Engineer: The target is a eukaryotic peptide-methionine (R)-S-oxide reductase: MAAPGSVQKSEEEWRAVLSPEQFRILREKGTEPKFTGEYDKVFEEGVYNCSGCGTPLYKSTTKFDSGCGWPAFYEGLPGAINRSPDPDGRRTEITCAACGGHLGHVFKGEGHKVPTDERHCVNSVSVKLVPGKSTL

The starting antibody Fv, with heavy (HC) and light (LC) chains each numbered sequentially: VH: EVQLVQSGAEVKKPGASVKVSCKASGYNFTGNNFHWVRQAPGQGLEWIGGIFLDDGETIYRRKFQGRVTMTADTSTSTVYMELSSLRSEDTAVYYCARGLGANFAYWGQGTLVTVSS VL: DVQVTQSPSSLSASVGDRVTITCRSSQSIQTYRGSNYLSWYLHKPGKAPQLLIYESSNRESGVPDRFSGSGSGTDFTLTISSLQPEDFATYYCMQGWDPPWTFGQGTKVEIK

The two are predicted to dock like this:
């Protein structure tokens, strides 16, 4: 895994390599509409990488259907995900540890039938699935 | 234990509004999604809409768009559904339900709303 | 919108009978990995609906094992292996694929 903060670019450098929608979500902390994202109902095997910097973030085996309209994962790869309370104290932001790209929010204790009872609610635009990296 | 407790029965005249409450307990309220489903006499279950507390967004079935408003008060763990411009066809039992995955695992006891002149 | 249609609309049965109810969706509601966004509910007058089966085949906690669900894609079945007196009710399937969430029209199971 890339070290925390190992990927740093200026705003102009990010604008040069990200699509406008990627920039809005990853750098400006935007959110894609519910039920519209590419990966909302995708459960194909692979690894979800940060779409900004390419750092691996989630294994497909931790993806589950939360019914909430965004891709949901119950656990990130070791050291891949940073957590930070929102200013209003209501939600906890999750970001790519390597580049600081906004992924979405994490929720705890909702009663989901997954090992951690956590829901990493992730914008599809923030990640890119790399198929076929599952282990035996 | 998860419980959803709704407000009591209502009798309304056509053209009025009704606001039904649903108080949730036994779990973390923030980030959940809640739905309202009704059953008119002699009819099946009908989804009205839902409120998603992770971002506060609401989604309504098209036939209710413009007449229904769903809100939440996190300090009291309560969701509300308000239906305006009531007609006799709105007579029904109204249920709140909590979404978990792709299903409704927990339901309130129901609130009878009667619309009569 | 995804629609679901139940069959039959009603049936008469005796205690101990095997009962089968079908639900067909207007499009596949199965994910790539095979999860199905279909659930089954029991509803009696004056009571809240009760979740019986989620994801087409998983029995909810506390539901008797005489209830089972099967099917995938567009075609789904609820089976009650040996009908009990408390099972006379109306049964609904529901799709949870995309909003608006939609229920079947219901199947009323009546005492013969």
């Amino acid at each position: 895994m890339a070290a925390p903060g190992s990927v740093q670019k200026s705003e102009e450098e990010w604008r040069a390599v990200l699509s406008p929608e990627q920039f809005r979500i990853l750098r400006e902390k935007g959110t894609e509409p519910k039920f519209t994202g590419e990966y909302d109902k995708v459960f194909e095997e692979g690894v979800y990488n940060c779409s900004g910097c390419g750092t691996p973030l989630y294994k497909s085996t931790t993806k589950f259907d939360s019914g909430c309209g965004w891709p949901a994962f119950y656990e990130g790869l070791p050291g891949a995900i940073n957590r930070s309370p929102d200013p209003d104290g209501r939600r906890t932001e999750i970001t790519c540890a390597a580049c600081g790209g906004h992924l979405g929010h994490v929720f705890k204790g909702e009663g989901h039938k997954v090992p951690t009872d956590e829901r990493h609610c992730v914008n599809s635009v923030s990640v890119k699935l790399v198929p076929g990296k599952s282990t035996l | 234990e998860v419980q959803l407790v709704q407000s009591g029965a209502e009798v309304k005249k056509p053209g009025a509004s009704v606001k039904v409450s649903c108080k949730a307990s036994g779990y973390n309220f923030t980030g959940n999604n809640f739905h309202w489903v009704r059953q008119a006499p002699g009819q099946g279950l009908e989804w009205i809409g839902g409120i998603f507390l992770d971002d506060g967004e609401t989604i309504y079935r098209r036939k209710f768009q413009g007449r229904v408003t769903m809100t939440a008060d996190t300090s009291t763990s309560t969701v509300y559904m308000e239906l305006s411009s009531l007609r006799s066809e709105d007579t029904a039992v109204y249920y709140c339900a909590r979404g978990l995955g792709a299903n409704f695992a927990y339901w309130g006891q129901g609130t009878l709303v009667t619309v009569s002149s | 919108d995804v629609q679901v249609t139940q069959s039959p609309s009603s049936l008469s049965a005796s205690v101990g009978d095997r009962v089968t109810i079908t639900c067909r969706s207007s499009q596949s509601i199965q994910t790539y990995r095979g999860s199905n966004y279909l659930s089954w509910y029991l509803h009696k007058p004056g009571k809240a609906p009760q979740l019986l089966i989620y994801e087409s085949s998983n029995r909810e906690s506390g539901v008797p094992d005489r209830f089972s669900g099967s099917g995938s894609g567009t075609d789904f079945t609820l089976t009650i292996s040996s009908l009990q007196p408390e099972d006379f009710a109306t049964y609904y399937c529901m799709q949870g694929w995309d909003p608006p969430w939609t229920f079947g029209q219901g199947t009323k199971v009546e005492i013969k």

Analyst: All structures and binding effects here are computed predictions, not experimental measurements.

Engineer: LC R33 in CDR-L1 lies against target F43 and hydrogen bonds to its backbone. What does R33T do?

Analyst: It is predicted to weaken binding, so the starting design remains the running best. The variant cannot be placed reliably on the target, which leaves the reason uncertain. Threonine may be too short to reach F43.

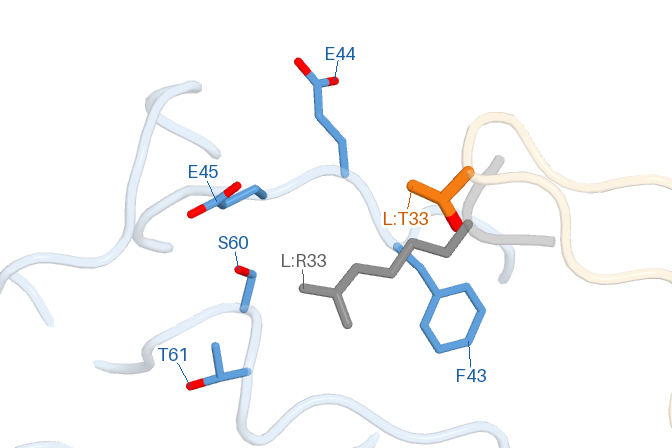
LC R33T near target F43, E44 and E45, with the old side chain gray, the new one orange and target residues blue. Here and below, any dashes link polar atoms that lie close in one sampled model; the text follows the consensus of the predictions, so the two can differ.

Engineer: HC N32 in CDR-H1 only grazes target E110. How does N32S fare?

Analyst: This mutation is predicted to strengthen binding and is carried forward. Serine has the same marginal contact with E110, while nearby HC T30 now rests against target F107. A smaller side chain may let the loop settle differently, but its direct contact does not explain the gain.

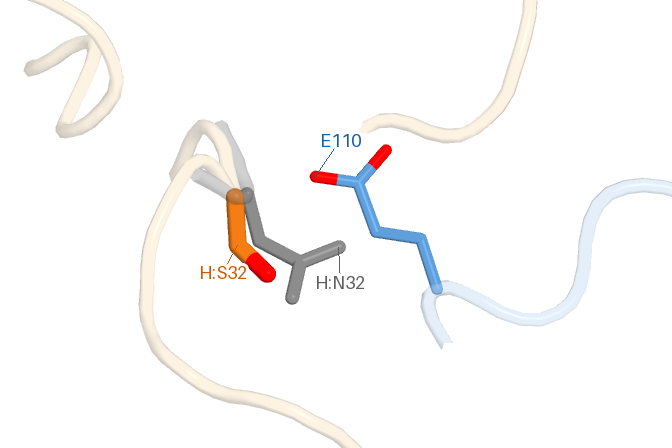
HC N32S beside target E110.

Engineer: What about HC A102S in CDR-H3, where alanine has no consistent contact with the target?

Analyst: Binding is predicted to strengthen, and S102 joins the running best. It hydrogen bonds to target D65 through both backbone and side chain. A small hydroxyl suits a carboxylate, and that apparently outweighs losing the LC Y37 hydrogen bond to D65 and the HC T30 contact with target F107.

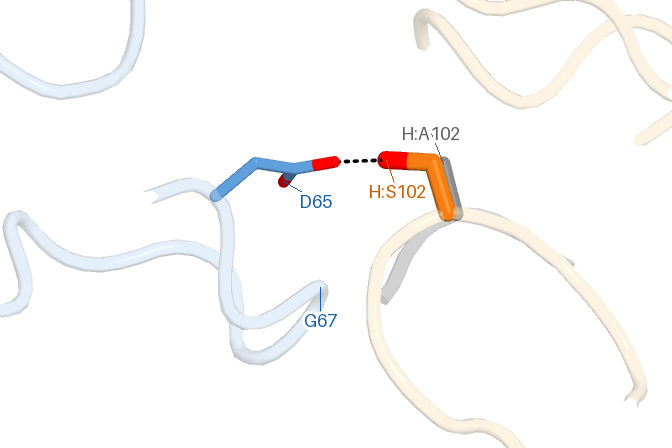
HC A102S with target D65 and G67.

Engineer: The next variant pairs HC G31S in CDR-H1 with LC W97E in CDR-L3. The glycine backbone hydrogen bonds to target R119, while the tryptophan lies against target K41 and bonds to it through its own backbone. What happens?

Analyst: Predicted binding is essentially unchanged, and neither mutation is kept. Both backbone bonds survive. HC S31 adds contact with target F107 and a hydrogen bond to target E110, whereas LC E97 gives up the packing against K41. HC D55 gains a salt bridge to target K34, and HC D54 leaves target W70. The gains and losses may cancel.

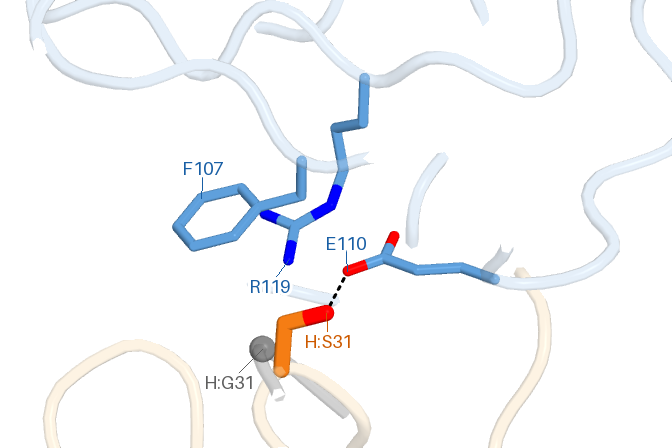
HC G31S among target F107, E110 and R119.

Engineer: LC P99 in CDR-L3 sits against target F35. What comes of P99A?

Analyst: Alanine is predicted to weaken binding, so proline stays. The new residue makes no lasting target contact, and a salt bridge gained between HC D55 and target K34 does not compensate. The proline ring probably offers F35 a nonpolar surface while also holding the loop in shape.

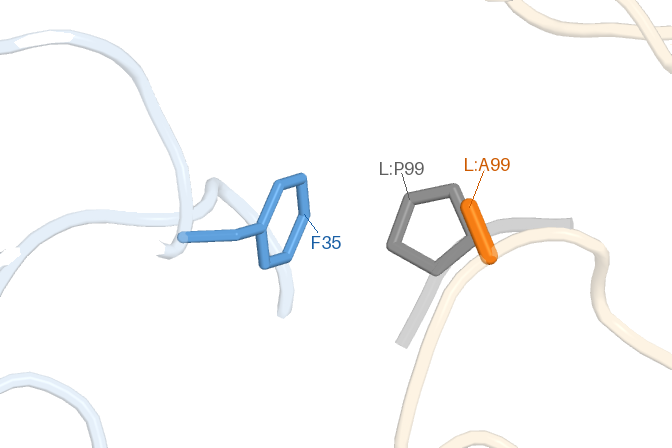
LC P99A next to target F35.

Engineer: Consider LC T31I with LC W97Y. The CDR-L1 threonine touches target F43, and the tryptophan has its packing and backbone bond with target K41.

Analyst: Together they are predicted to strengthen binding, and both enter the running best. LC I31 still meets F43, LC Y97 preserves both interactions with K41, and LC Y32 now leans on F43 too. Fuller packing around that phenyl ring may be the reason, but neither mutation can be credited alone.

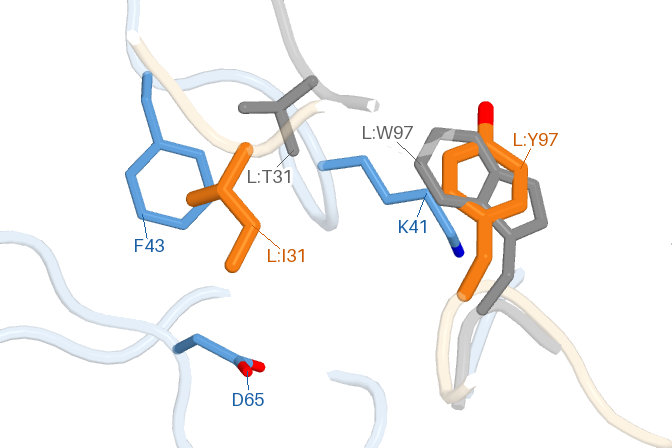
LC T31I and W97Y with target K41, F43 and D65.

Engineer: HC R98 in CDR-H3 hydrogen bonds to the backbone of target E110. What is the effect of R98W?

Analyst: It is predicted to weaken binding sharply and is dropped. Tryptophan finds no stable partner on the target. HC L100 also loses target G111, HC F52 loses target C68, and HC S102 loses its backbone bond to target D65. The bulky ring probably both removes arginine's hydrogen bond and disturbs the surrounding loop.

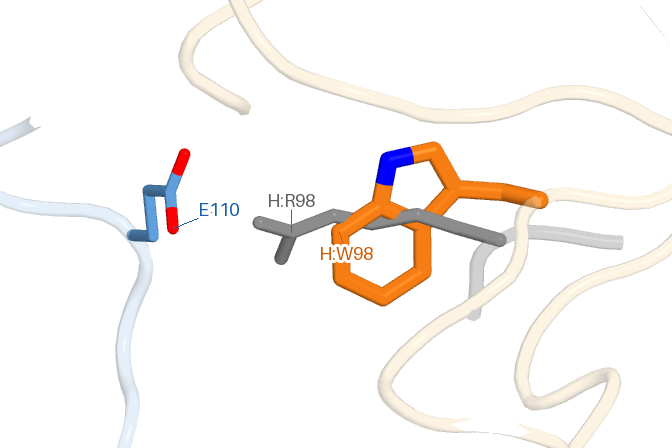
HC R98W near target E110.

Engineer: In the same loop, HC L100 nestles against target G111 and H112. How about L100K?

Analyst: Lysine is predicted to weaken binding greatly, so leucine is retained. The packing disappears, and the new positive charge sits near target K113, where repulsion is likely. The backbone bond between HC G101 and target S66 goes, as do the contacts of LC Y54 with K113 and HC F52 with target C68, although HC D55 gains a salt bridge to target K34.

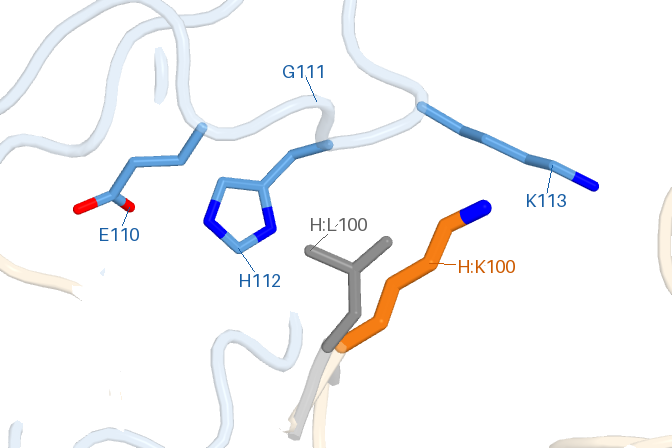
HC L100K alongside target G111, H112 and K113.

Engineer: In CDR-L3, LC D98 forms a salt bridge with target K41, and LC W101 touches target F35. What do D98Y and W101F do together?

Analyst: Binding is predicted to weaken substantially, and the pair is discarded. Both new rings contact F35, but the salt bridge is gone and LC Y32 loses target F43. A new backbone bond from HC D54 to target R90 does not rescue it. The missing charge pair is a plausible cause, though the smaller ring at LC 101 could also contribute.

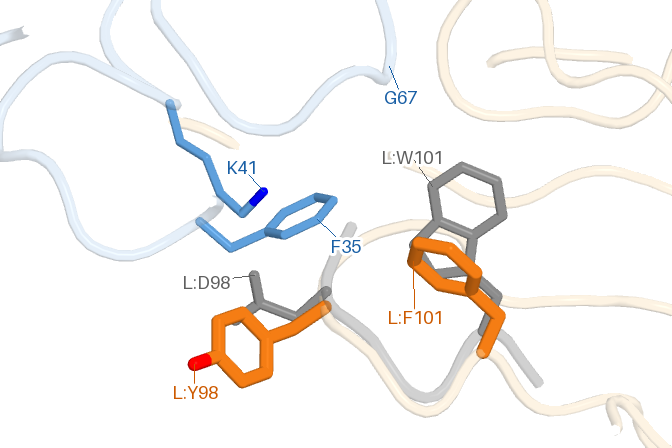
LC D98Y and W101F with target F35, K41 and G67.

Engineer: Suppose HC S102A accompanies LC I31R. Serine has its hydrogen bonds to target D65, and isoleucine rests on target F43.

Analyst: That variant is predicted to weaken binding, leaving the running best in place. HC A102 merely brushes target D65 and G67. LC R31 lies against target K41 and F43, and LC Y32 trades its F43 packing for backbone bonds to both, while LC Y97 loses its bond to K41. Since serine helped on its own earlier, its removal probably costs something here. Arginine's separate effect is unknown.

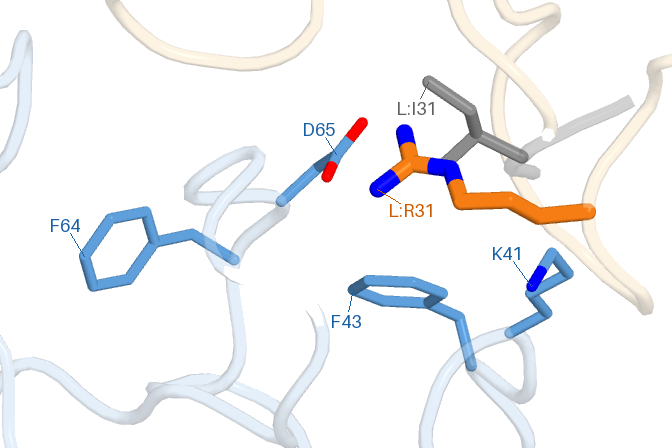
LC I31R near target K41, F43 and D65.

Engineer: HC D54 in CDR-H2 forms salt bridges with target K34 and R119, touches target F107, and bonds through its backbone to target R91. What does D54N change?

Analyst: The mutation is predicted to weaken binding and is not kept. Asparagine retains the F107 and R91 contacts and adds target W70 and R90, with HC T30 also gaining contacts, but both salt bridges vanish. Because the two side chains are similar in size, the negative charge is probably what matters between these basic residues.

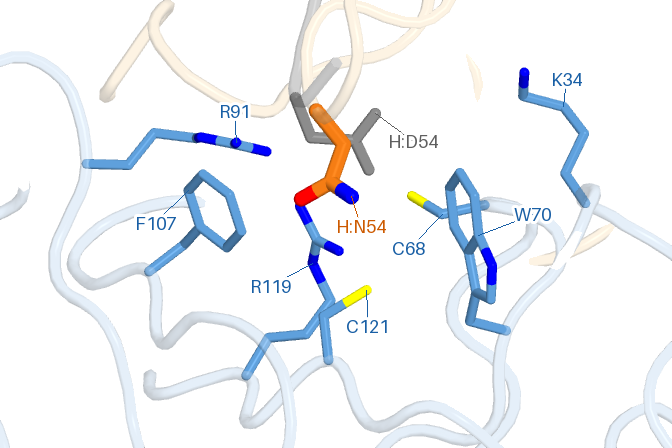
HC D54N surrounded by target K34, W70, R91, F107 and R119.

Engineer: And HC S102R, replacing the serine that hydrogen bonds to target D65?

Analyst: Arginine is predicted to weaken binding, so serine remains. It keeps the backbone bond, forms salt bridges with target D40 and D65, and reaches target F35, yet it also approaches the positive target K41. LC Y97 loses its bond to K41, and HC F52 and LC Y54 each lose packing. Crowding and repulsion may cost more than the salt bridges return.

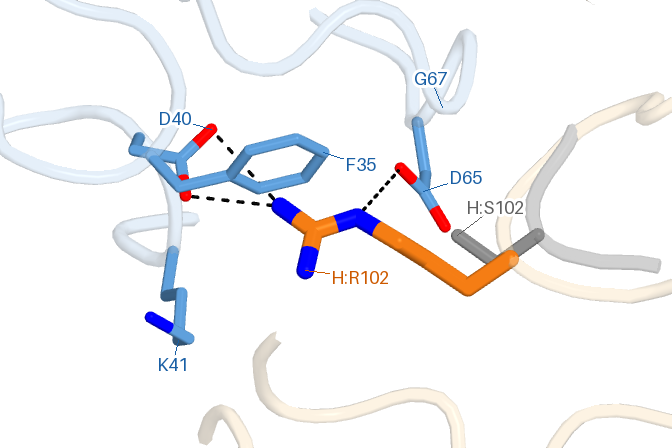
HC S102R with target F35, D40, K41 and D65.

Engineer: Another variant combines HC S102A with LC Y37E. The serine bonds to target D65, and the CDR-L1 tyrosine lies against target K41 and D65. How does it compare?

Analyst: The combination is predicted to weaken binding and is set aside. Alanine loses the hydrogen bonds, while glutamate loses K41 and puts a negative charge beside D65. Both changes plausibly suit that aspartate poorly, though their shares cannot be separated.

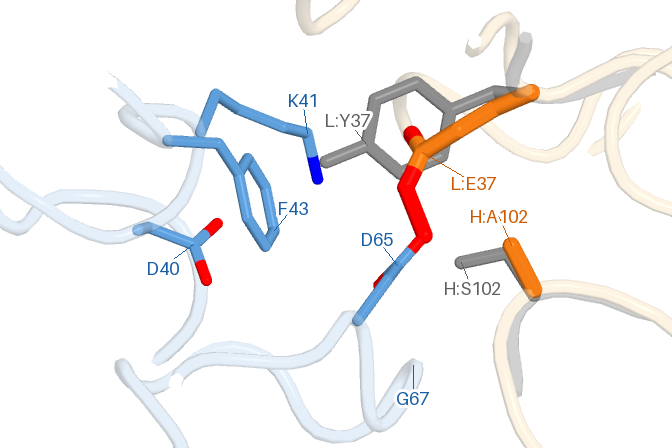
LC Y37E and HC S102A near target K41, D65 and G67.

Engineer: What about HC S32I with HC D54Y? The serine just skims target E110, while the aspartate pairs with target K34 and R119 and contacts target R91 and F107.

Analyst: They are predicted to weaken binding severely, and neither is carried forward. No dependable bound arrangement emerges, so any explanation is tentative. Losing the charge would fit the D54N result, and either larger side chain might also crowd the site.

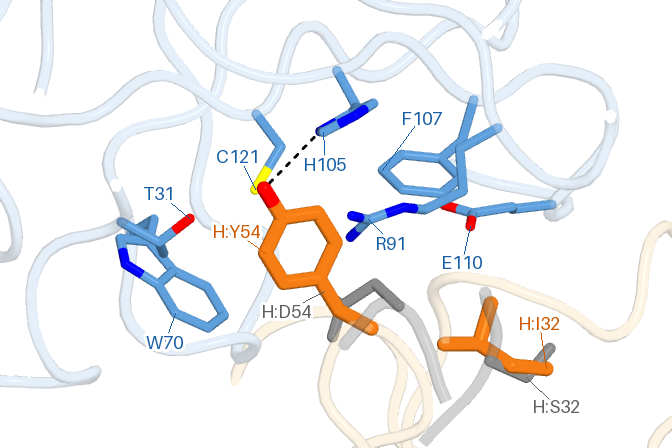
HC D54Y and S32I with target W70, R91, F107 and E110.

Engineer: Take LC I31K with LC Y97W. Isoleucine contacts target F43, and tyrosine has packing and a backbone bond with target K41. What follows?

Analyst: Predicted binding stays about level, so the running best stands. LC K31 keeps F43 and adds a salt bridge to target D65, while LC W97 keeps both K41 interactions. LC Y32 gains backbone bonds to K41 and F43 but stops packing against F43, and LC Y37 and Y54 also lose packing. This looks like an exchange of comparable interactions.

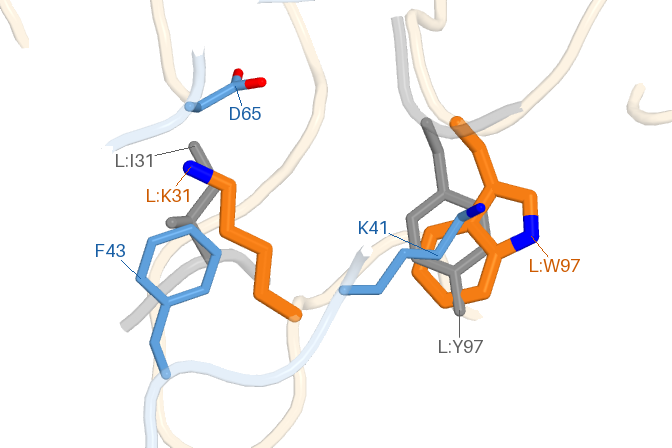
LC I31K and Y97W beside target K41, F43 and D65.

Engineer: Which design is best overall?

Analyst: The one carrying HC N32S, HC A102S, LC T31I and LC W97Y. Together these are predicted to strengthen binding greatly over the start, with moderate confidence in the modelled interface.

Its sequence is: VH: EVQLVQSGAEVKKPGASVKVSCKASGYNFTGSNFHWVRQAPGQGLEWIGGIFLDDGETIYRRKFQGRVTMTADTSTSTVYMELSSLRSEDTAVYYCARGLGSNFAYWGQGTLVTVSS VL: DVQVTQSPSSLSASVGDRVTITCRSSQSIQIYRGSNYLSWYLHKPGKAPQLLIYESSNRESGVPDRFSGSGSGTDFTLTISSLQPEDFATYYCMQGYDPPWTFGQGTKVEIK

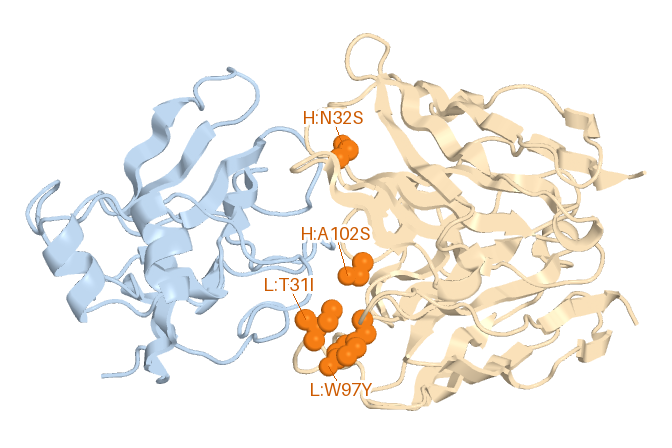
The final complex, with the target pale blue, the binder pale orange and side chains that differ from the start as orange spheres.

Engineer: What does this target want from a binder?

Analyst: The predictions favor aspartate at HC 54 between target K34 and R119, arginine at HC 98 for the backbone of target E110, and nonpolar leucine at HC 100 against target G111 and H112. They prefer a small hydrogen bond donor, serine, at HC 102 facing target D65, and serine at HC 32 for less clear reasons.

Proline at LC 99 is favored against target F35. Paired mutations suggest, less firmly, keeping acidic LC D98 for target K41, aromatic LC W101 for F35 and LC Y37 beside D65. LC 31 and 97 appear more tolerant, with isoleucine plus tyrosine about matching lysine plus tryptophan against target F43 and K41.

The predictions argue against neutralizing HC 54, placing like charges beside target K113 or D65, and putting tryptophan at HC 98 or arginine at HC 102. Extra contacts, even salt bridges, need not improve predicted binding when existing ones are lost.